The target is the molybdopterin synthase sulfur carrier subunit from Gammaproteobacteria.

Target sequence: MITVLFFAQTKELVGTDKLELTGDYATAEEIREELSKKEGKWDLALEKGKLLVAINQTISSLDSAVADGDEVAFFPPVTGG

Starting antibody Fv, each chain numbered sequentially: VH: QVQLQESGPGLVKPSETLSLTCTVSGFSINFYVWHWVRQAPGKGLEWLGVIQRGRPPAYNTPFTSRLTISVDTSKNQFSLKLSSVTAADTAVYYCARSFAQYFDHWGQGTLVTVSS VL: EIVLTQSPDFQSVTPKEKVTITCRASQSVDSDLHWYQQKPDQSPKLLIKHVSELVSGIPSRFSGSGSGTDFTLTINSLEAEDAATYYCQQHHERPYTFGQGTKLEIK

Here is the predicted structure of the unmutated complex.
């Protein structure tokens, strides 16, 4: 089981701060792609290129491996301003 | 290019063990999710089980007592063993890779006939 | 276990006609519904992923729609090469399952 967490604008768009996945995933990108197809604003929230991912509190790439028990967090990048 | 190729005996006697190997080329077996699917002649597709690095294999309910899926990372291969076979196990066996919960690559399939 | 029921089981079709194949799930599969084409003596080939997303290289005459439990594969102008068996498949939860298949033949 993988725990997925959402922060900041990503959390606001999807309407929840976490969910649990029991499917078979090898990478964080697989999780992003599947979740992005859910009804609502999931495609906007998880748009590739406008999203950061952390695996077990370590900033990672979407191509990074995931395993049972991992925490995968999605959140928007901080833009200078 | 990712390619999958099934290999193993095409004929297996009843009550014996059906053994197949899927050889993966073009990418490391450690980075994806791998499945076995079969298709009895003239019938539909039946998912058998899944394996990936860092997780135990999972099997379709009717096969939990007879099916073993394993991986050999040194050869970039994963395997299927199905014990106590009967004529009902005659089928084309496919290995497949999944990505984001869909099968994006399939092997060519290999027919295994269970007969005396 | 999620059962996928396709309709029709078989259809004989004239070229250039529109073909519609339905897939009904016994419970919601969200967007985890995919379509495959299988020609005789070949392995299945992914056509459409996540209900409606056409896979790169697949002709635009193929399209998918639906949500939840009711899904449709459409071929807008059938070509001879489209004679095949079509399967819907869910990856929403284990065990992963396929529809029984819809065989299309050319009249």
């Amino acid at each position: 089981m993988i725990t997925v967490l959402f922060f900041a604008q990503t959390k606001e768009l999807v309407g929840t701060d976490k969910l649990e996945l029991t499917g078979d995933y090898a990478t964080a990108e697989e999780i992003r792609e599947e979740l992005s197809k859910k009804e609502g604003k999931w495609d906007l929230a998880l748009e590739k290129g406008k999203l950061l991912v952390a695996i077990n509190q370590t900033i990672s790439s979407l191509d990074s491996a995931v395993a049972d028990g991992d925490e995968v967090a999605f959140f928007p990048p901080v833009t200078g301003g | 290019q990712v390619q999958l190729q099934e290999s193993g005996p095409g004929l297996v006697k009843p009550s014996e063990t059906l053994s197949l190997t899927c050889t993966v080329s073009g990418f490391s077996i450690n980075f994806y999710v791998w499945h076995w699917v079969r298709q009895a002649p003239g019938k539909g597709l039946e998912w058998l089980g899944v394996i990936q690095r860092g997780r135990p294999p999972a099997y379709n309910t009717p096969f939990t007592s007879r099916l073993t899926i394993s991986v050999d990372t040194s050869k970039n291969q994963f395997s299927l063993k199905l014990s106590s076979v009967t004529a009902a196990d005659t089928a084309v066996y496919y290995c497949a890779r999944s990505f984001a919960q869909y099968f994006d690559h399939w092997g060519q399939g290999t027919l295994v006939t269970v007969s005396s | 276990e999620i059962v996928l029921t396709q309709s029709p089981d078989f259809q004989s079709v004239t070229p250039k006609e529109k073909v519609t194949i339905t897939c009904r799930a016994s419970q919601s599969v969200d967007s985890d519904l995919h379509w495959y084409q299988q020609k005789p003596d070949q392995s299945p080939k992914l056509l459409i992923k996540h209900v409606s997303e056409l896979v790169s290289g697949i002709p635009s005459r193929f399209s998918g729609s639906g949500s939840g439990t009711d899904f449709t594969l459409t071929i807008n102008s059938l070509e001879a090469e489209d004679a095949a068996t079509y399967y819907c498949q869910q990856h929403h939860e284990r065990p992963y399952t396929f529809g029984q298949g819809t065989k299309l033949e050319i009249k």

All structures here were computed, so every binding effect is a prediction rather than a measurement.

## Candidate 1

VH Ala100→Tyr / VL Asp32→His sharply decreased predicted affinity. In CDR-H3, Ala100 had nestled against target Glu30 and Glu33, hydrogen-bonding to Glu30 through its backbone. VL Asp32 had sat near the similarly charged target Glu34. The variant could not be placed reliably, perhaps because tyrosine overfilled the alanine's space. The start remained the working design.

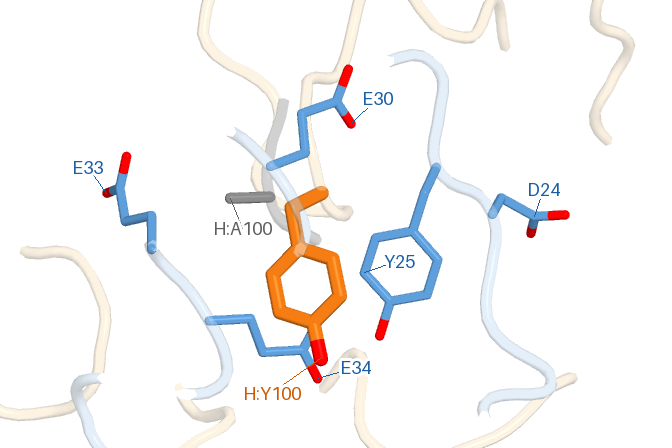
VH Ala100→Tyr overlaid on the earlier pose, with the old side chain gray, the new one orange, and target residues including Glu30 and Glu33 blue. Only one of the repeated predictions is pictured each time, with dashes for its possible hydrogen bonds; only those that persist from model to model count as bonds in the text.

## Candidate 2

VH Tyr32→His was superior by the score and became the working design. Both rings only grazed target Ala26 from CDR-H1, so the contacts did not explain the gain.

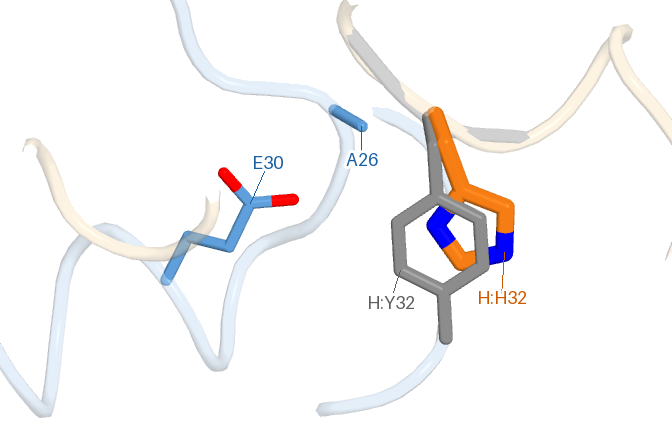
VH Tyr32→His with target Ala26 and Glu30.

## Candidate 3

VH Phe99→Ile / VL His50→Ile was predicted to bind far more weakly. Phe99 had rested on target Glu30 and Glu33, and His50 on target Glu33 and Lys37. No dependable pose emerged. Flat rings may cover these long helical side chains better than branched isoleucine does, though neither mutation was tested alone.

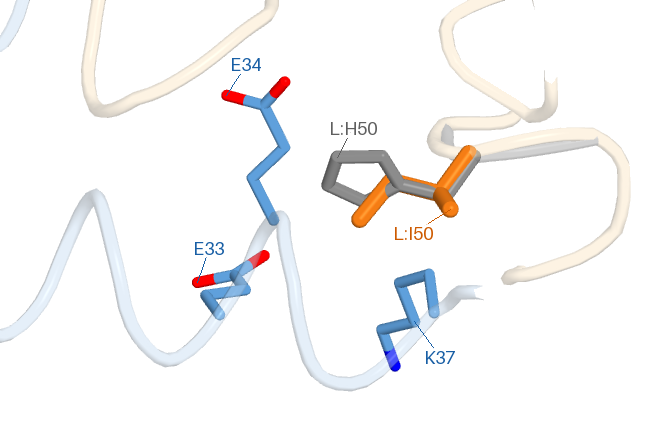
VL His50→Ile overlaid on the earlier pose, with target Glu33, Glu34 and Lys37.

## Candidate 4

VH Val50→Leu was computed to be strongly unfavorable. The CDR-H2 valine had packed against target Asp24, whereas leucine left the binding mode uncertain. Such a large loss from a conservative change suggested little spare room.

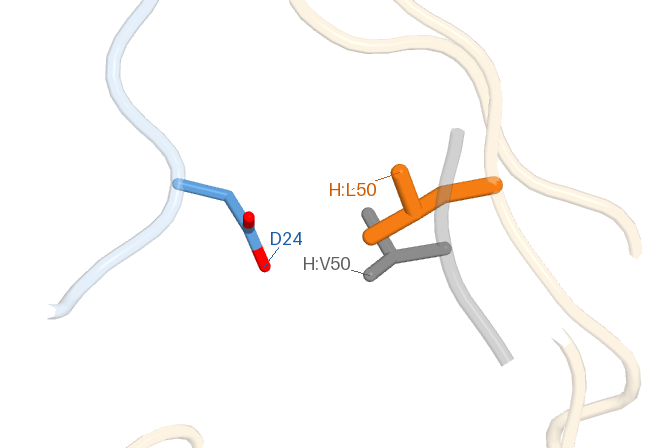
VH Val50→Leu with target Asp24.

## Candidate 5

With VH Val33→His / VH Ala100→Arg, predicted affinity decreased steeply. Val33 had lain against the target loop at Asp24, Tyr25 and Ala26, and Ala100 against the target helix. Arginine might seem suited to that acidic helix, but no convincing complex formed. Added bulk at either site may have outweighed any charge attraction.

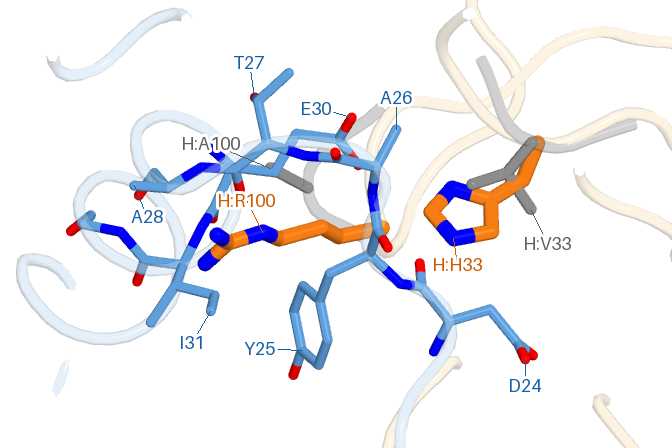
VH Val33→His / VH Ala100→Arg overlaid on the earlier pose, with target residues including Asp24, Tyr25, Ala26 and Glu30.

## Candidate 6

VH Phe31→Ser / VL Asp32→Leu was predicted to bind more tightly, and both mutations were carried forward. In CDR-L1, leucine kept aspartate's packing against target Glu34 without its negative charge. VH Ser31 brushed target Ala26 and Thr27, where phenylalanine had brushed only Ala26.

Elsewhere, VH Gln101 lost its packing against target Glu34, and VL Ser31 lost a hydrogen bond to the target Lys37 backbone. Relief of repulsion plausibly outweighed these losses, although the two mutations' contributions could not be separated.

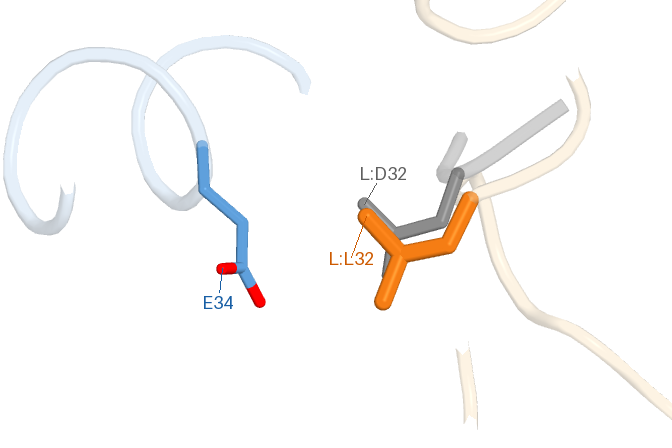
VL Asp32→Leu with target Glu34.

## Candidate 7

VL His50→Asn / VL Glu53→Leu was inferior to the working design by the score. In CDR-L2, asparagine gave up histidine's packing against target Glu33 and Lys37, barely reaching the lysine. Leucine removed a like charge near target Glu33 but traded the Lys37 salt bridge for simple packing. VH Tyr102 also stopped packing against Glu33. These losses apparently cost more than the reduced repulsion returned.

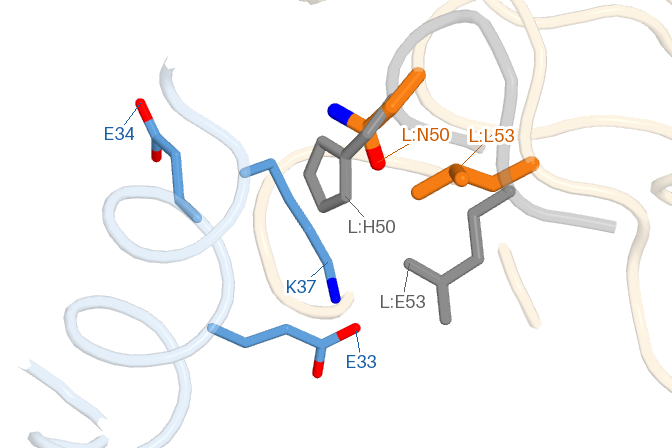
VL His50→Asn / VL Glu53→Leu with target Glu33, Glu34 and Lys37.

## Candidate 8

VH Tyr102→Arg / VL Leu32→Pro brought a large decrease in predicted affinity. Tyrosine had both packed against and hydrogen-bonded to target Glu33, while arginine offered a salt bridge instead. Proline scarcely reached target Glu34, which leucine had covered, and VL His50 lost its packing against Glu33.

Gains elsewhere, including a salt bridge from VL Asp30 to target Lys38, did not compensate. Close fit along this helix seemed to matter more than extra charge pairs.

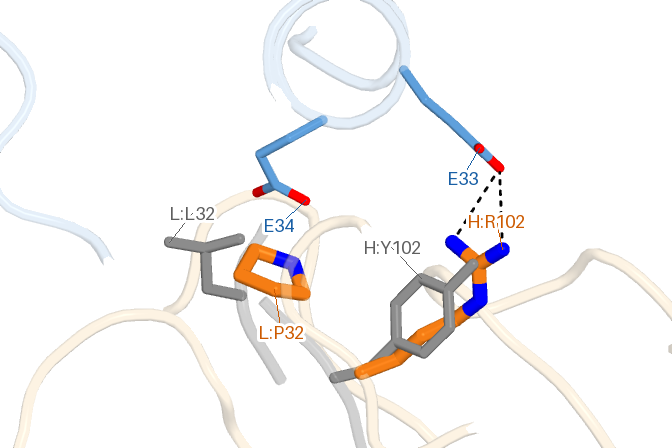
VH Tyr102→Arg / VL Leu32→Pro with target Glu33 and Glu34.

## Candidate 9

VH Ser31→Arg / VL Glu53→Asp increased predicted affinity, and both entered the working design. The shorter aspartate kept the salt bridge to target Lys37 and added packing against it, though it remained near target Glu33. Arginine, like serine, skimmed target Ala26 and Thr27, and also just reached Asp63. Either a closer fit at Lys37 or added positive charge near an acidic surface could have helped.

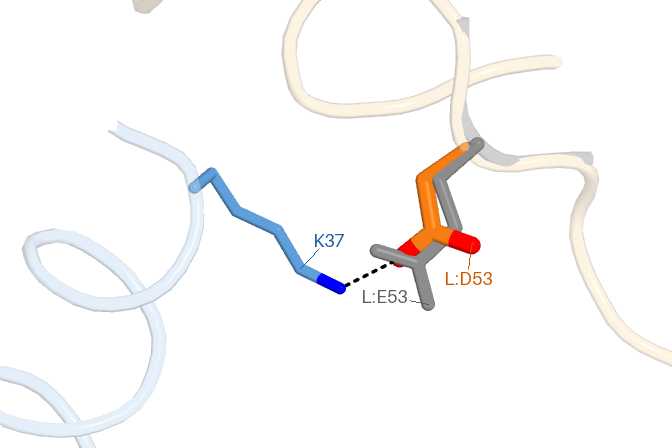
VL Glu53→Asp with target Lys37.

## Candidate 10

VH Gln101→Tyr / VL His50→Lys was far inferior by the score. Gln101 had fitted against target Gly23 and Tyr25 while hydrogen-bonding to the Asp24 backbone. The variant had no trustworthy pose, so losing that amide and losing the histidine ring over target Glu33 and Lys37 were both possible causes.

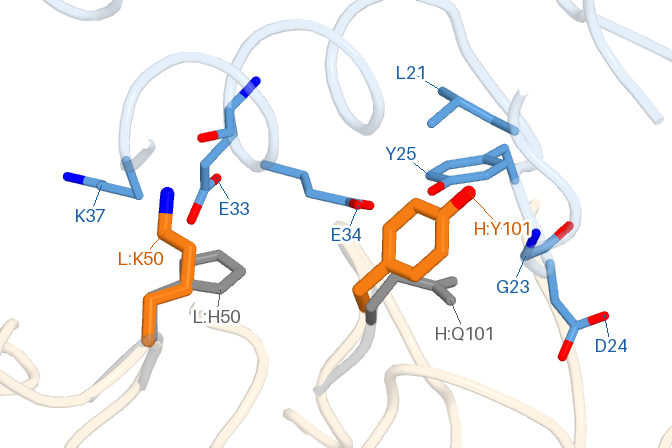
VH Gln101→Tyr / VL His50→Lys overlaid on the earlier pose, with target residues including Asp24, Tyr25, Glu33 and Lys37.

## Candidate 11

VH Val50→His was predicted to bind much more weakly. Histidine packed against and hydrogen-bonded to target Asp24, which valine touched only lightly in the working design. However, VH Val33 lost packing against target Asp24 and Ala26, and VH Arg55 lost its hydrogen bond to the target Gly23 backbone. As with leucine, a larger residue here probably disturbed its neighbors' fit.

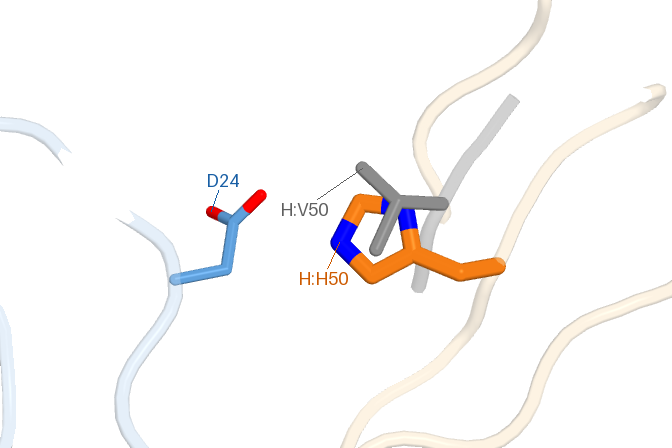
VH Val50→His with target Asp24.

## Candidate 12

VH Ala100→His was computed to be highly unfavorable. Alanine's close seat on target Glu30 and Glu33 gave way to an unresolved binding mode. This single mutation supported what the tyrosine and arginine pairs had only suggested: the position probably needs a small side chain so its backbone can approach Glu30.

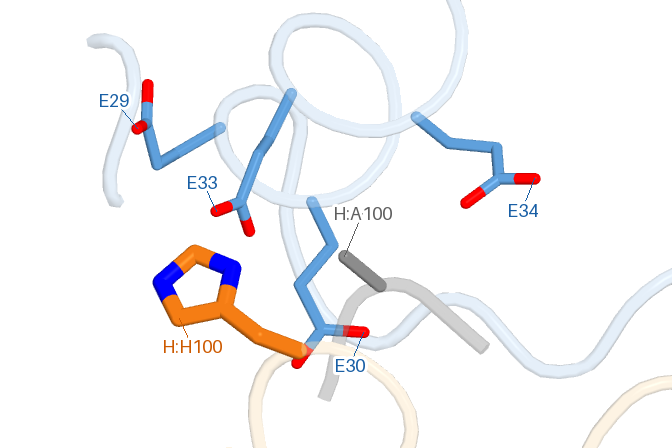
VH Ala100→His with target Glu29, Glu30, Glu33 and Glu34.

## Candidate 13

After VL Arg94→Ser, predicted affinity decreased greatly. The CDR-L3 arginine had formed a salt bridge with target Asp24. Serine made no persistent target contact and the Fv adopted a different pose, suggesting that the bridge helped set its orientation.

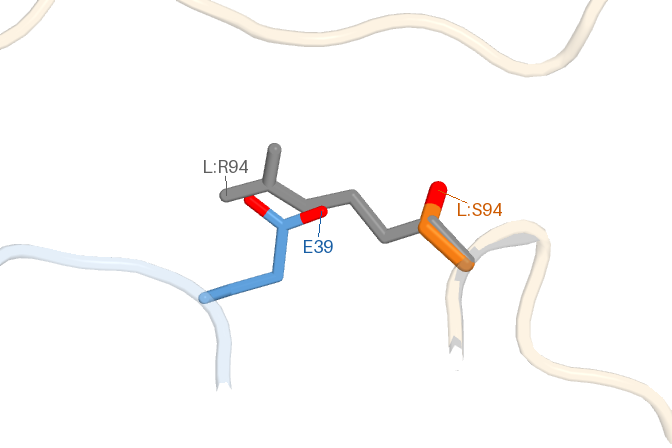
VL Arg94→Ser, with the old binder overlaid on the new pose and target Glu39 shown.

## Candidate 14

VH Gln101→Leu / VL His50→Lys scored far below the working design, and its placement was uncertain. Leucine is close to glutamine in size, but its side chain cannot hydrogen-bond to the target Asp24 backbone. Because VL Lys50 also appeared in candidate 10, it could have accounted for both losses.

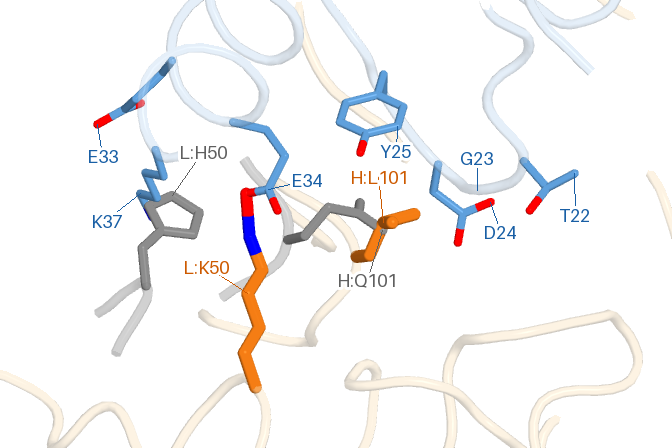
VH Gln101→Leu / VL His50→Lys with target residues including Gly23, Asp24, Tyr25, Glu33 and Lys37.

## Candidate 15

VH Gln52→Asn / VH Gln101→Asn left predicted affinity about unchanged and was not kept. Asn52 preserved the hydrogen bond to the target Tyr25 backbone. Asn101 lost the contacts with target Gly23 and Asp24, but still packed against Tyr25 and gained hydrogen bonds to Tyr25 and Glu34. The shorter amides seemed to make an even trade.

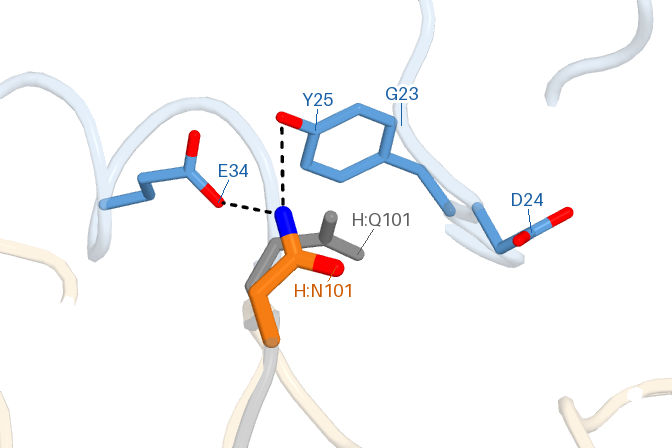
VH Gln101→Asn with target Gly23, Asp24, Tyr25 and Glu34.

## What the predictions favor

The best design overall was candidate 9: VH: QVQLQESGPGLVKPSETLSLTCTVSGFSINRHVWHWVRQAPGKGLEWLGVIQRGRPPAYNTPFTSRLTISVDTSKNQFSLKLSSVTAADTAVYYCARSFAQYFDHWGQGTLVTVSS VL: EIVLTQSPDFQSVTPKEKVTITCRASQSVDSLLHWYQQKPDQSPKLLIKHVSDLVSGIPSRFSGSGSGTDFTLTINSLEAEDAATYYCQQHHERPYTFGQGTKLEIK

It differed from the start by VH Phe31→Arg / VH Tyr32→His / VL Asp32→Leu / VL Glu53→Asp. It was predicted to bind far more tightly, with moderate confidence in the modeled interface.

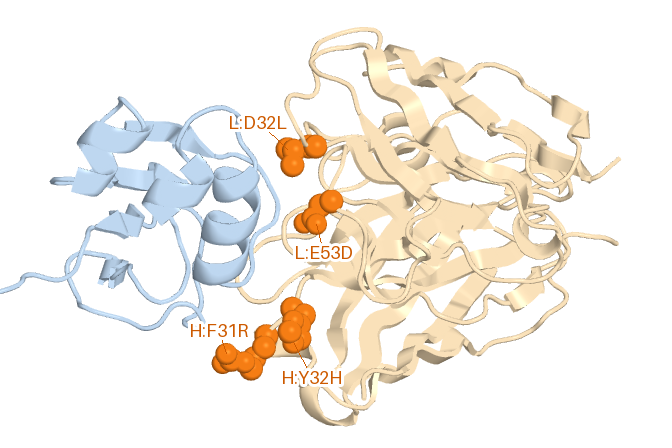
The final complex, with the target pale blue, the binder pale orange and side chains that differ from the start as orange spheres.

At the target's Gly23 to Ala26 loop, the predictions favor compact valines at VH 33 and 50 and appear to accept either glutamine or asparagine at VH 52 and 101. Target Asp24 is served by positive or hydrogen-bonding partners, notably VL Arg94, alongside VH Arg55 and VL Tyr96, which were never varied.

Along the target's Glu30 to Lys37 helix, they favor a small residue at VH 100. Paired mutations also point, less firmly, to rings at VH 99, VH 102 and VL 50, an uncharged leucine at VL 32 facing target Glu34, and an acid at VL 53 facing target Lys37.

They argue against adding bulk at VH 50 or 100, removing the VL Arg94 salt bridge, or giving up close packing merely to add positive charge against this acidic surface.